# Editing a minibinder against an actinomycete glucose-6-phosphate isomerase

The target was a glucose-6-phosphate isomerase from Actinomycetes, possibly a single domain of it. The site centred on a β-strand near its N-terminus and the neighbouring loops.

Target sequence: MQPVPVVRHLDEVAEITWSDHRGRISFRTGIGDGTVPSADLCSGVARLEPGGWLALHRHAAPEVYQVLSGTGVVTLDGQQHEVGAGSAVYIPGNREHGIRNSGDGPLEFVYVYQTDSITDVDYVWSPAG

Starting minibinder, 91 residues: SDDDDDDNPLTAIMRSNKEEKGKDPGFFEIRYKGVKIAFGNEDEASEEDLKKLRELLKTDPEFRKQFEKVARQFLAGNEELFEAFMDYLLR

Here is the predicted structure of the unmutated complex.
Amino acid sequence: MQPVPVVRHLDEVAEITWSDHRGRISFRTGIGDGTVPSADLCSGVARLEPGGWLALHRHAAPEVYQVLSGTGVVTLDGQQHEVGAGSAVYIPGNREHGIRNSGDGPLEFVYVYQTDSITDVDYVWSPAG
Amino acid sequence: SDDDDDDNPLTAIMRSNKEEKGKDPGFFEIRYKGVKIAFGNEDEASEEDLKKLRELLKTDPEFRKQFEKVARQFLAGNEELFEAFMDYLLR
Repeated sequence: MQPVPVVRHLDEVAEITWSDHRGRISFRTGIGDGTVPSADLCSGVARLEPGGWLALHRHAAPEVYQVLSGTGVVTLDGQQHEVGAGSAVYIPGNREHGIRNSGDGPLEFVYVYQTDSITDVDYVWSPAG
Repeated sequence: SDDDDDDNPLTAIMRSNKEEKGKDPGFFEIRYKGVKIAFGNEDEASEEDLKKLRELLKTDPEFRKQFEKVARQFLAGNEELFEAFMDYLLR
């Protein structure tokens, strides 16, 4: 199947809020969520309210975060890094990572996975999960 | 079965999912076009909310595809449970 160019507006995409032992996070996936074919990339915007987080995990697909607003801490291979608006985070394949909101306002970031098929992402959660 | 008036397939589906997932089954919530619906926790979808969701699923094919993906993920790849869930919602 050949990918087709598309424009998606995130205010027209469903917002999903997920809450369990792996995190407290909301997100809107504009590209590669199964509603629009994508063979190369998927992307969306995540939002962590104050106290929100996503547990340590890894997966084969490389990933980029681009922080739009707020402040947080990204853990990459066990090392913590402060991030804020304008920060870019590169996560090579199979590297352990997680993120938490460290500020008083929402932390919002774009995420992009490099994957040929979004269904092939195999999440491996670190010891808590 | 064991409850006289409890012939609600949605309740049975959510119960089965809780049993498979254990103590903290989690939940998800969708907000879309003025509809707010949550599944998997103590929040119970009202019949009015389910009616609105049913209308969206029948009239908005893009939303239906997205909803099906999320529902499949929430039900952790239990294909029988997923099919029963969508079948009930699309009646």

All structures and binding outcomes here were estimated by computation, and none was measured.

Initially, the binder's first strand paired with the target's, forming backbone hydrogen bonds from Glu29 to target Thr17 and from Arg31 to target Glu15. The binder's fourth helix lay alongside, touching target Ile16, Trp18 and Thr35. Edited residues below always belong to the binder.

## 1. Phe27→Gln, Phe28→Arg, Lys69→Trp

The two strand phenylalanines rested on target Ser19 and Trp18, respectively, while helical Lys69 grazed Ile118. The edits were predicted to be tolerated, without gain, and the starting design remained the running best. Gln27 made a backbone hydrogen bond to target Ser19, Arg28 a salt bridge to Asp20, and Trp69 broad contacts around Ile118. Binder Phe74 lost target Trp18, possibly offsetting these additions.

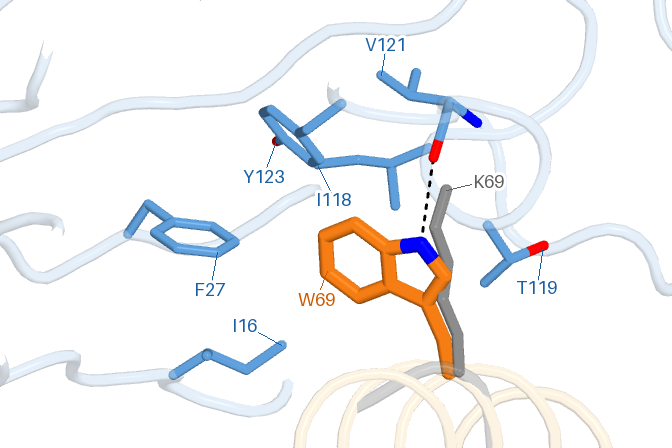
Lys69→Trp near target Ile16, Phe27, Ile118 and Tyr123, with the old binder overlaid on the new pose (old side chain gray, new orange, target blue). The close-ups each come from a single predicted structure, whose polar contacts are dashed; the text counts only contacts that most of the models share.

## 2. Asp24→Thr, Tyr32→Asn, Glu62→Asn

Loop residue Asp24 had no stable contact, strand residue Tyr32 covered target Val13 and Ala14, and helical Glu62 paired with target Arg8. By the model, this mutant was much less likely to bind. No reliable pose emerged, perhaps because small, polar asparagine could not replace the ring's hydrophobic cover.

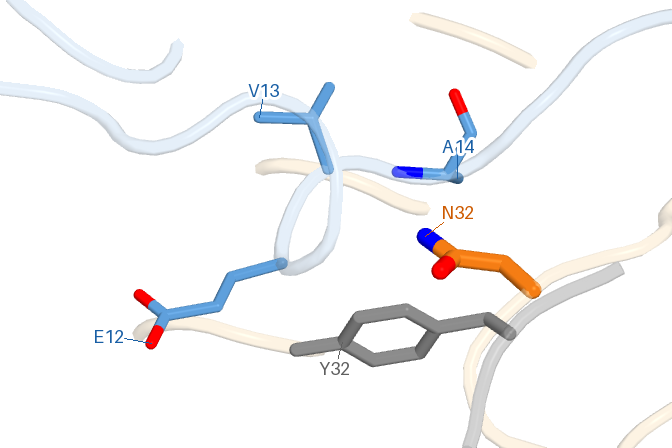
Tyr32→Asn beside target Val13 and Ala14, overlaid on the earlier pose.

## 3. Gly26→His, Gln66→His

Loop residue Gly26 brushed target Ser19 and Asp20; helical Gln66 lightly touched Val13, Ala14, Thr29 and Asp33. The pair was predicted to be severely damaging, leaving the binder's placement uncertain. Rigid rings may have crowded either position, although such faint original contacts explained little.

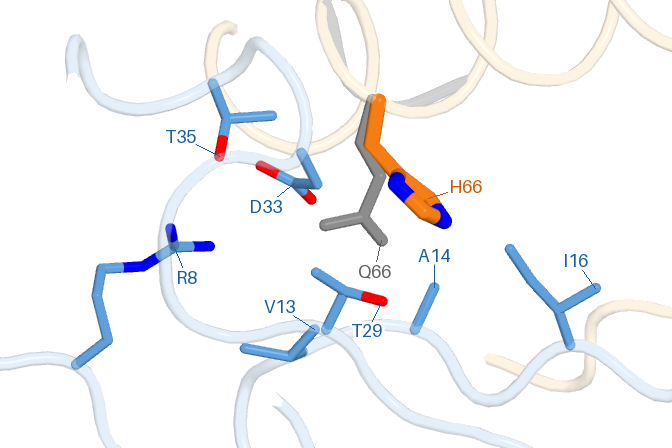
Gln66→His near target Ala14, Ile16 and Asp33, overlaid on the earlier pose.

## 4. Phe27→Tyr, Arg31→Lys

On the strand, Phe27 lay against target Ser19, and Arg31 bonded to Glu15 through its backbone. These edits were predicted to be advantageous, and the mutant became the running best. Tyr27 added a backbone hydrogen bond to target Ser19, while Lys31 added packing and a salt bridge with Glu15. Either could have secured the strand pairing.

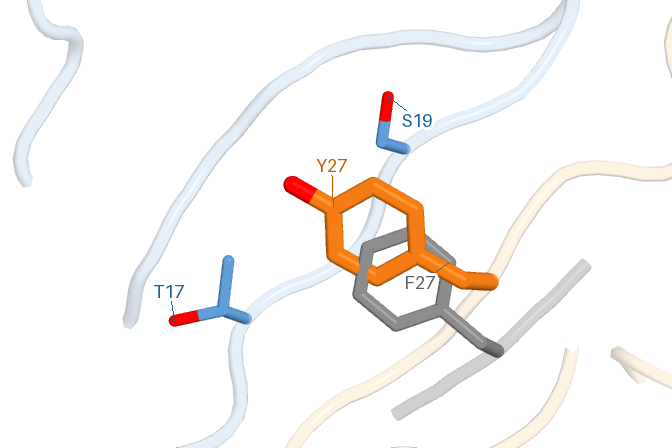
Phe27→Tyr beside target Thr17 and Ser19.

## 5. Asp24→Tyr, Phe63→Ser, Gln73→Met

Asp24 now touched target Asp20 and hydrogen-bonded to the His21 backbone. From the helix, Phe63 met target Ala14 and Gln73 met Trp18. Binding became far less likely, by the model, with no dependable pose. Removing Phe63's bulk may have loosened the helix, though the lost loop bond could also have mattered.

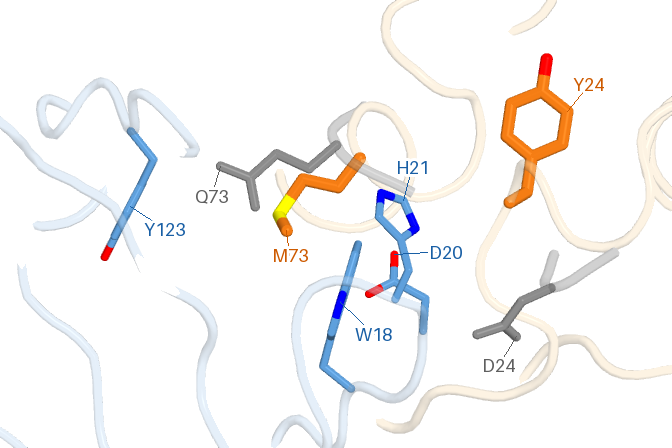
Gln73→Met and Asp24→Tyr near target Trp18, Asp20 and His21, overlaid on the earlier pose.

## 6. Lys31→Asn, Gln73→Asn

Lys31 held its salt bridge to target Glu15, and Gln73 leaned on Trp18. Shortening both was predicted to be damaging. Asn73 still reached target Trp18, but Asn31 kept only its backbone bond, suggesting that length or positive charge mattered at position 31.

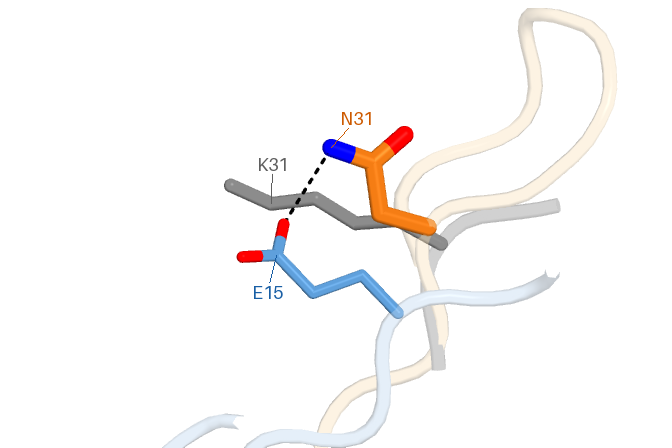
Lys31→Asn opposite target Glu15.

## 7. Lys31→Phe, Phe63→Met

Lys31 engaged target Glu15, while Phe63 contacted Ala14. The model rated this mutant much less likely to bind and could not place it convincingly. A hydrophobic ring probably suited the charged neighbourhood of position 31 poorly, but losing Phe63 was another possible cause.

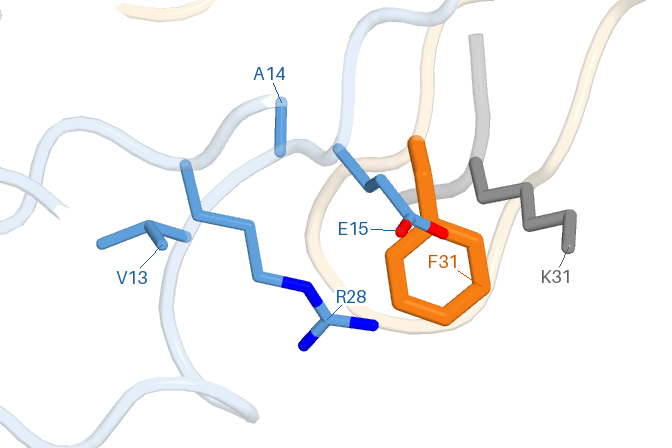
Lys31→Phe near target Glu15 and Arg28, overlaid on the earlier pose.

## 8. Glu62→Gly, Val70→Glu

Within the helix, Glu62 now touched target Gly34, and Val70 sat against Ile16 and Trp18. By the model, the mutant was more likely to bind, and it became the running best. Gly62 made only glancing contact. Glu70 still packed against target Ile16, hydrogen-bonded to Trp18 and formed a salt bridge with Arg22, which binder Gln73 also reached. This polar network plausibly outweighed the loss of some Trp18 packing and of Lys31's salt bridge.

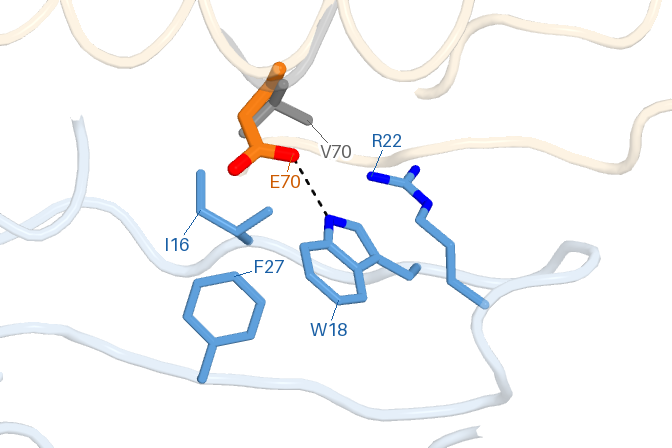
Val70→Glu among target Ile16, Trp18 and Arg22.

## 9. Ala12→Lys, Gln66→Leu

Ala12, in the second helix, had no lasting target contact; Gln66 rested on target Ile16. The prediction was that these edits were damaging. Lys12 stayed off the interface and Leu66 met target Thr119. Binder Phe63 left target Ala14, while Lys31 regained its salt bridge. These shifts offered no clear explanation.

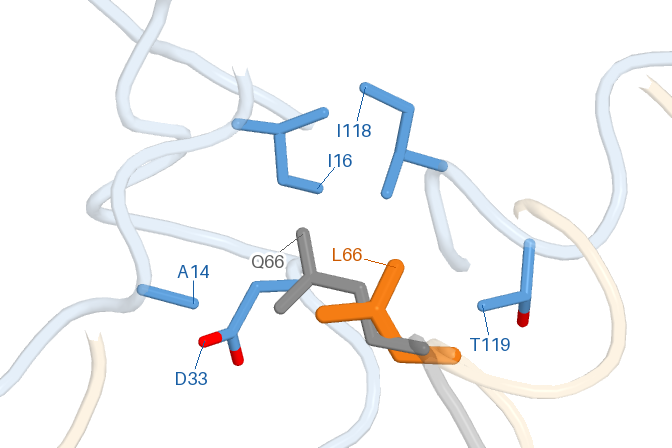
Gln66→Leu near target Ile16, Ile118 and Thr119.

## 10. Ile30→Val, Gln66→Leu, Lys69→Asn

Strand residue Ile30 and Gln66 both touched target Ile16, and Lys69 hydrogen-bonded to the backbone of Ile118, Thr119 and Val121. This combination was predicted to be advantageous and was carried forward as the running best. Val30 retained target Ile16, Leu66 packed against Asp33 and Ile118, and Asn69 touched Thr119. Binder Gln73 gained target Tyr123, although Glu70's salt bridge disappeared. Given mutant 9, leucine's fit probably depended on its companions; smaller neighbours may have let the helix settle differently.

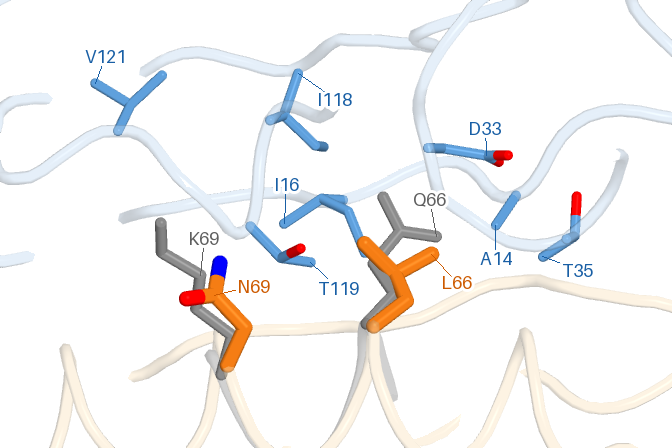
Gln66→Leu and Lys69→Asn near target Asp33, Ile118 and Thr119.

## 11. Gly26→Arg, Leu66→Val, Glu70→Arg

Gly26 skimmed target Ser19 and Asp20, Leu66 touched Asp33 and Ile118, and Glu70 bonded to Trp18. The edits were predicted to be strongly damaging, and no trustworthy pose resulted. Arg70 could not accept a side-chain hydrogen bond and might have repelled target Arg22, though the other edits may have contributed.

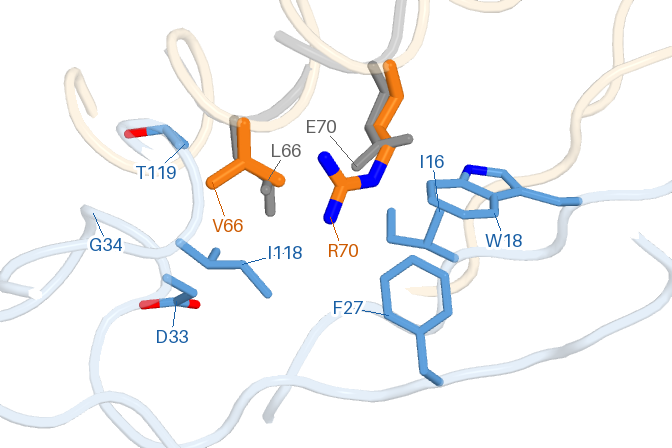
Glu70→Arg and Leu66→Val near target Trp18, Asp33 and Ile118, overlaid on the earlier pose.

## 12. Tyr27→His, Tyr32→Met

Tyr27 engaged target Ser19, and Tyr32 spanned Val13 and Ala14. This mutant was far less likely to bind, by the model. His27 preserved the contacts with target Ser19, whereas Met32 lost Val13 and binder Gln73 lost target Tyr123. The missing ring at position 32 was the likelier cause.

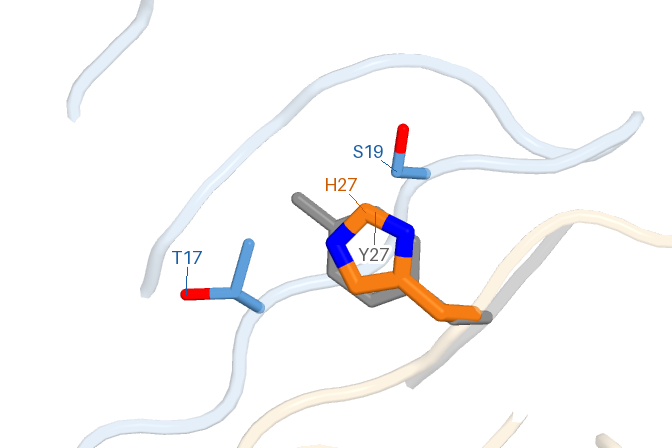
Tyr27→His beside target Thr17 and Ser19.

## 13. Glu29→Tyr, Lys31→Arg

Glu29 and Lys31 made backbone bonds to target Thr17 and Glu15, with Lys31 also near the like-charged target Arg28. Together, the edits were predicted to be damaging. Both backbone bonds survived, Tyr29 packed against target Thr17, and Arg31 formed a salt bridge with Glu15 while staying near Arg28. The added contacts did not account for the decline.

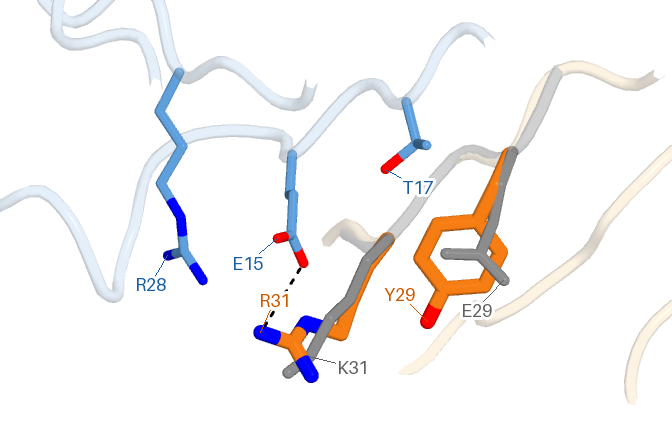
Lys31→Arg and Glu29→Tyr facing target Glu15, Thr17 and Arg28.

## 14. Lys23→Pro, Lys31→Arg

Lys23 sat in a loop without persistent target contact, and Lys31 bonded to the target Glu15 backbone. The mutant was about as likely to bind, by the model, so the running best stood. Pro23 remained uninvolved, and Arg31 formed a salt bridge with target Glu15. Arginine thus appeared acceptable, pointing to Tyr29 as the probable liability in mutant 13.

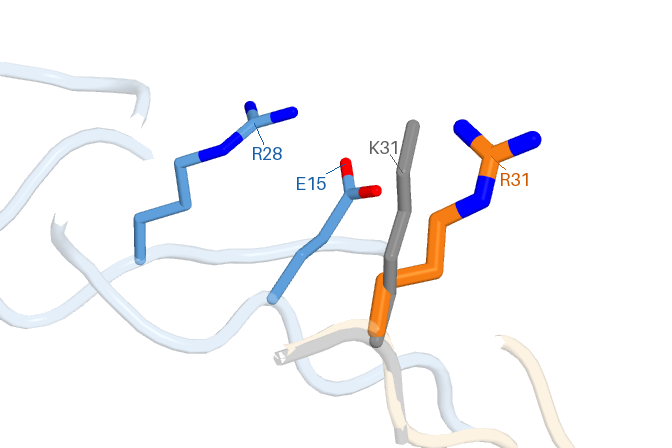
Lys31→Arg near target Glu15 and Arg28.

## 15. Lys31→Tyr, Asn69→Leu

Lys31 lay opposite target Glu15, and Asn69 touched Thr119. By the model, these edits made binding less likely. Tyr31 kept only the backbone bond; Leu69 added target Ile118, but binder Leu66 lost target Asp33. Either the missing charge or a nudged helix could have been responsible.

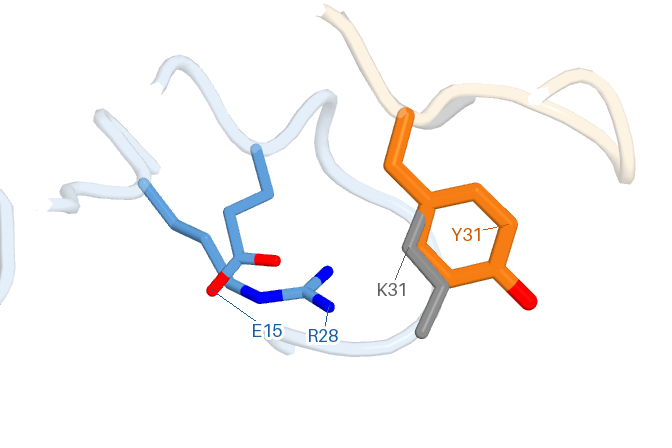
Lys31→Tyr near target Glu15 and Arg28.

## 16. Tyr27→Gln, Tyr32→Ser, Leu66→His

The tyrosines covered target Ser19 and the Val13–Ala14 loop, while Leu66 met Asp33 and Ile118. Severe damage was predicted, with the binder's position unresolved. Since Gln27 had been tolerated in mutant 1, tiny Ser32 or rigid His66 seemed the more probable cause.

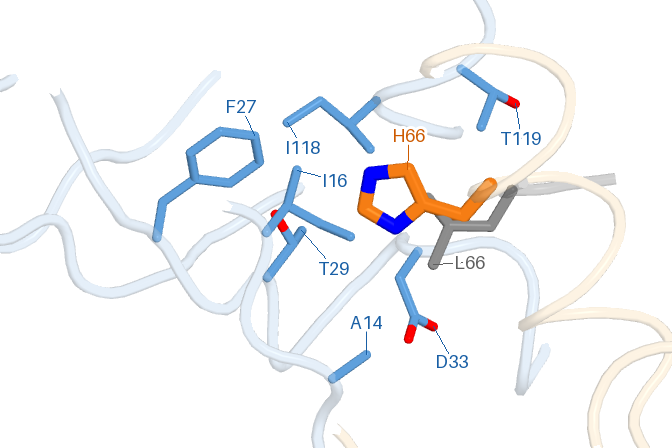
Leu66→His near target Ile16, Asp33 and Ile118.

## 17. Lys31→Tyr, Tyr32→Glu

Lys31 paired with the target Glu15 backbone, and Tyr32 shielded Val13 and Ala14. The mutant was much less likely to bind, by the model, and lacked a credible pose. Tyr31 had accompanied a milder decline in mutant 15, suggesting an extra cost from placing a carboxylate against this nonpolar patch.

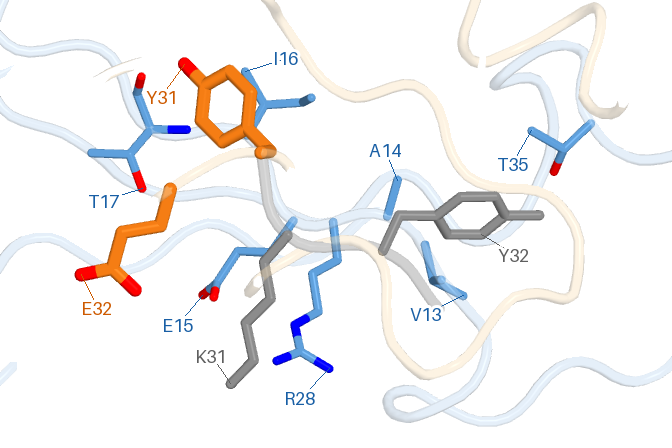
Lys31→Tyr and Tyr32→Glu near target Val13, Ala14 and Glu15, overlaid on the earlier pose.

## 18. Lys31→Leu, Tyr32→Leu

Here too, the original residues contacted target Glu15, Val13 and Ala14. Two leucines were predicted to be highly damaging, and no settled pose was found. Hydrophobicity alone apparently could not replace the adjacent charge and broad ring.

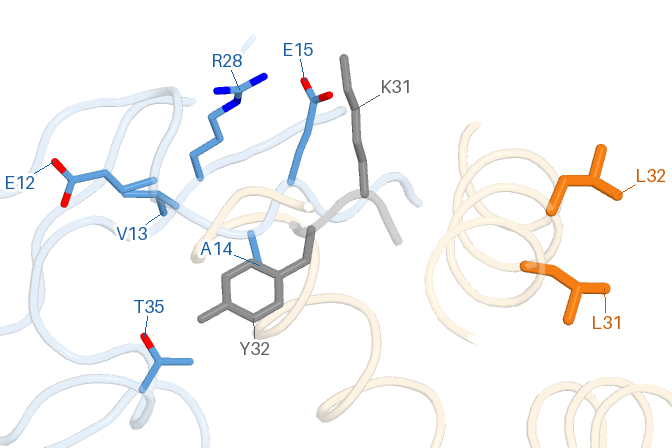
Lys31→Leu and Tyr32→Leu near target Val13, Ala14 and Glu15, overlaid on the earlier pose.

## What the predictions favor

The overall best was mutant 10, carrying Phe27→Tyr, Ile30→Val, Arg31→Lys, Glu62→Gly, Gln66→Leu, Lys69→Asn and Val70→Glu. By the model, it was far more likely to bind than the starting design, and its interface was confidently predicted.

Final sequence: SDDDDDDNPLTAIMRSNKEEKGKDPGYFEVKYKGVKIAFGNEDEASEEDLKKLRELLKTDPGFRKLFENEARQFLAGNEELFEAFMDYLLR

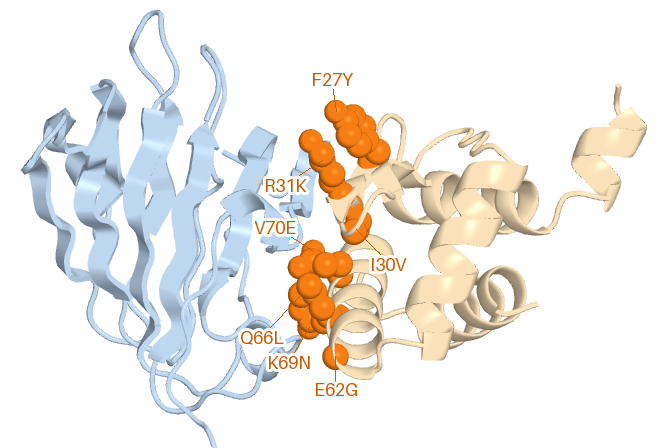
The final complex, with the target pale blue, the binder pale orange and side chains differing from the start as orange spheres.

Because edits came in groups, individual preferences remain inferences. The predictions favor a binder strand whose positions 27, 29 and 31 form backbone bonds with target Ser19, Thr17 and Glu15. They favor tyrosine at 27, valine at 30 against target Ile16, and lysine or arginine at 31. Tyr32 over target Val13 and Ala14 appeared especially important: every mutant replacing it was predicted to be severely damaging.

On the binder's helix, they favor Glu70 hydrogen-bonding to target Trp18, Leu66 against Ile118 in combination with Val30 and Asn69, and Gln73 beside target Tyr123. They argue against uncharged residues at 31, tyrosine at 29, bulky replacements for Gly26, histidine at 66, arginine at 70 and replacing Phe63. Extra contacts or salt bridges alone did not reliably improve predicted binding.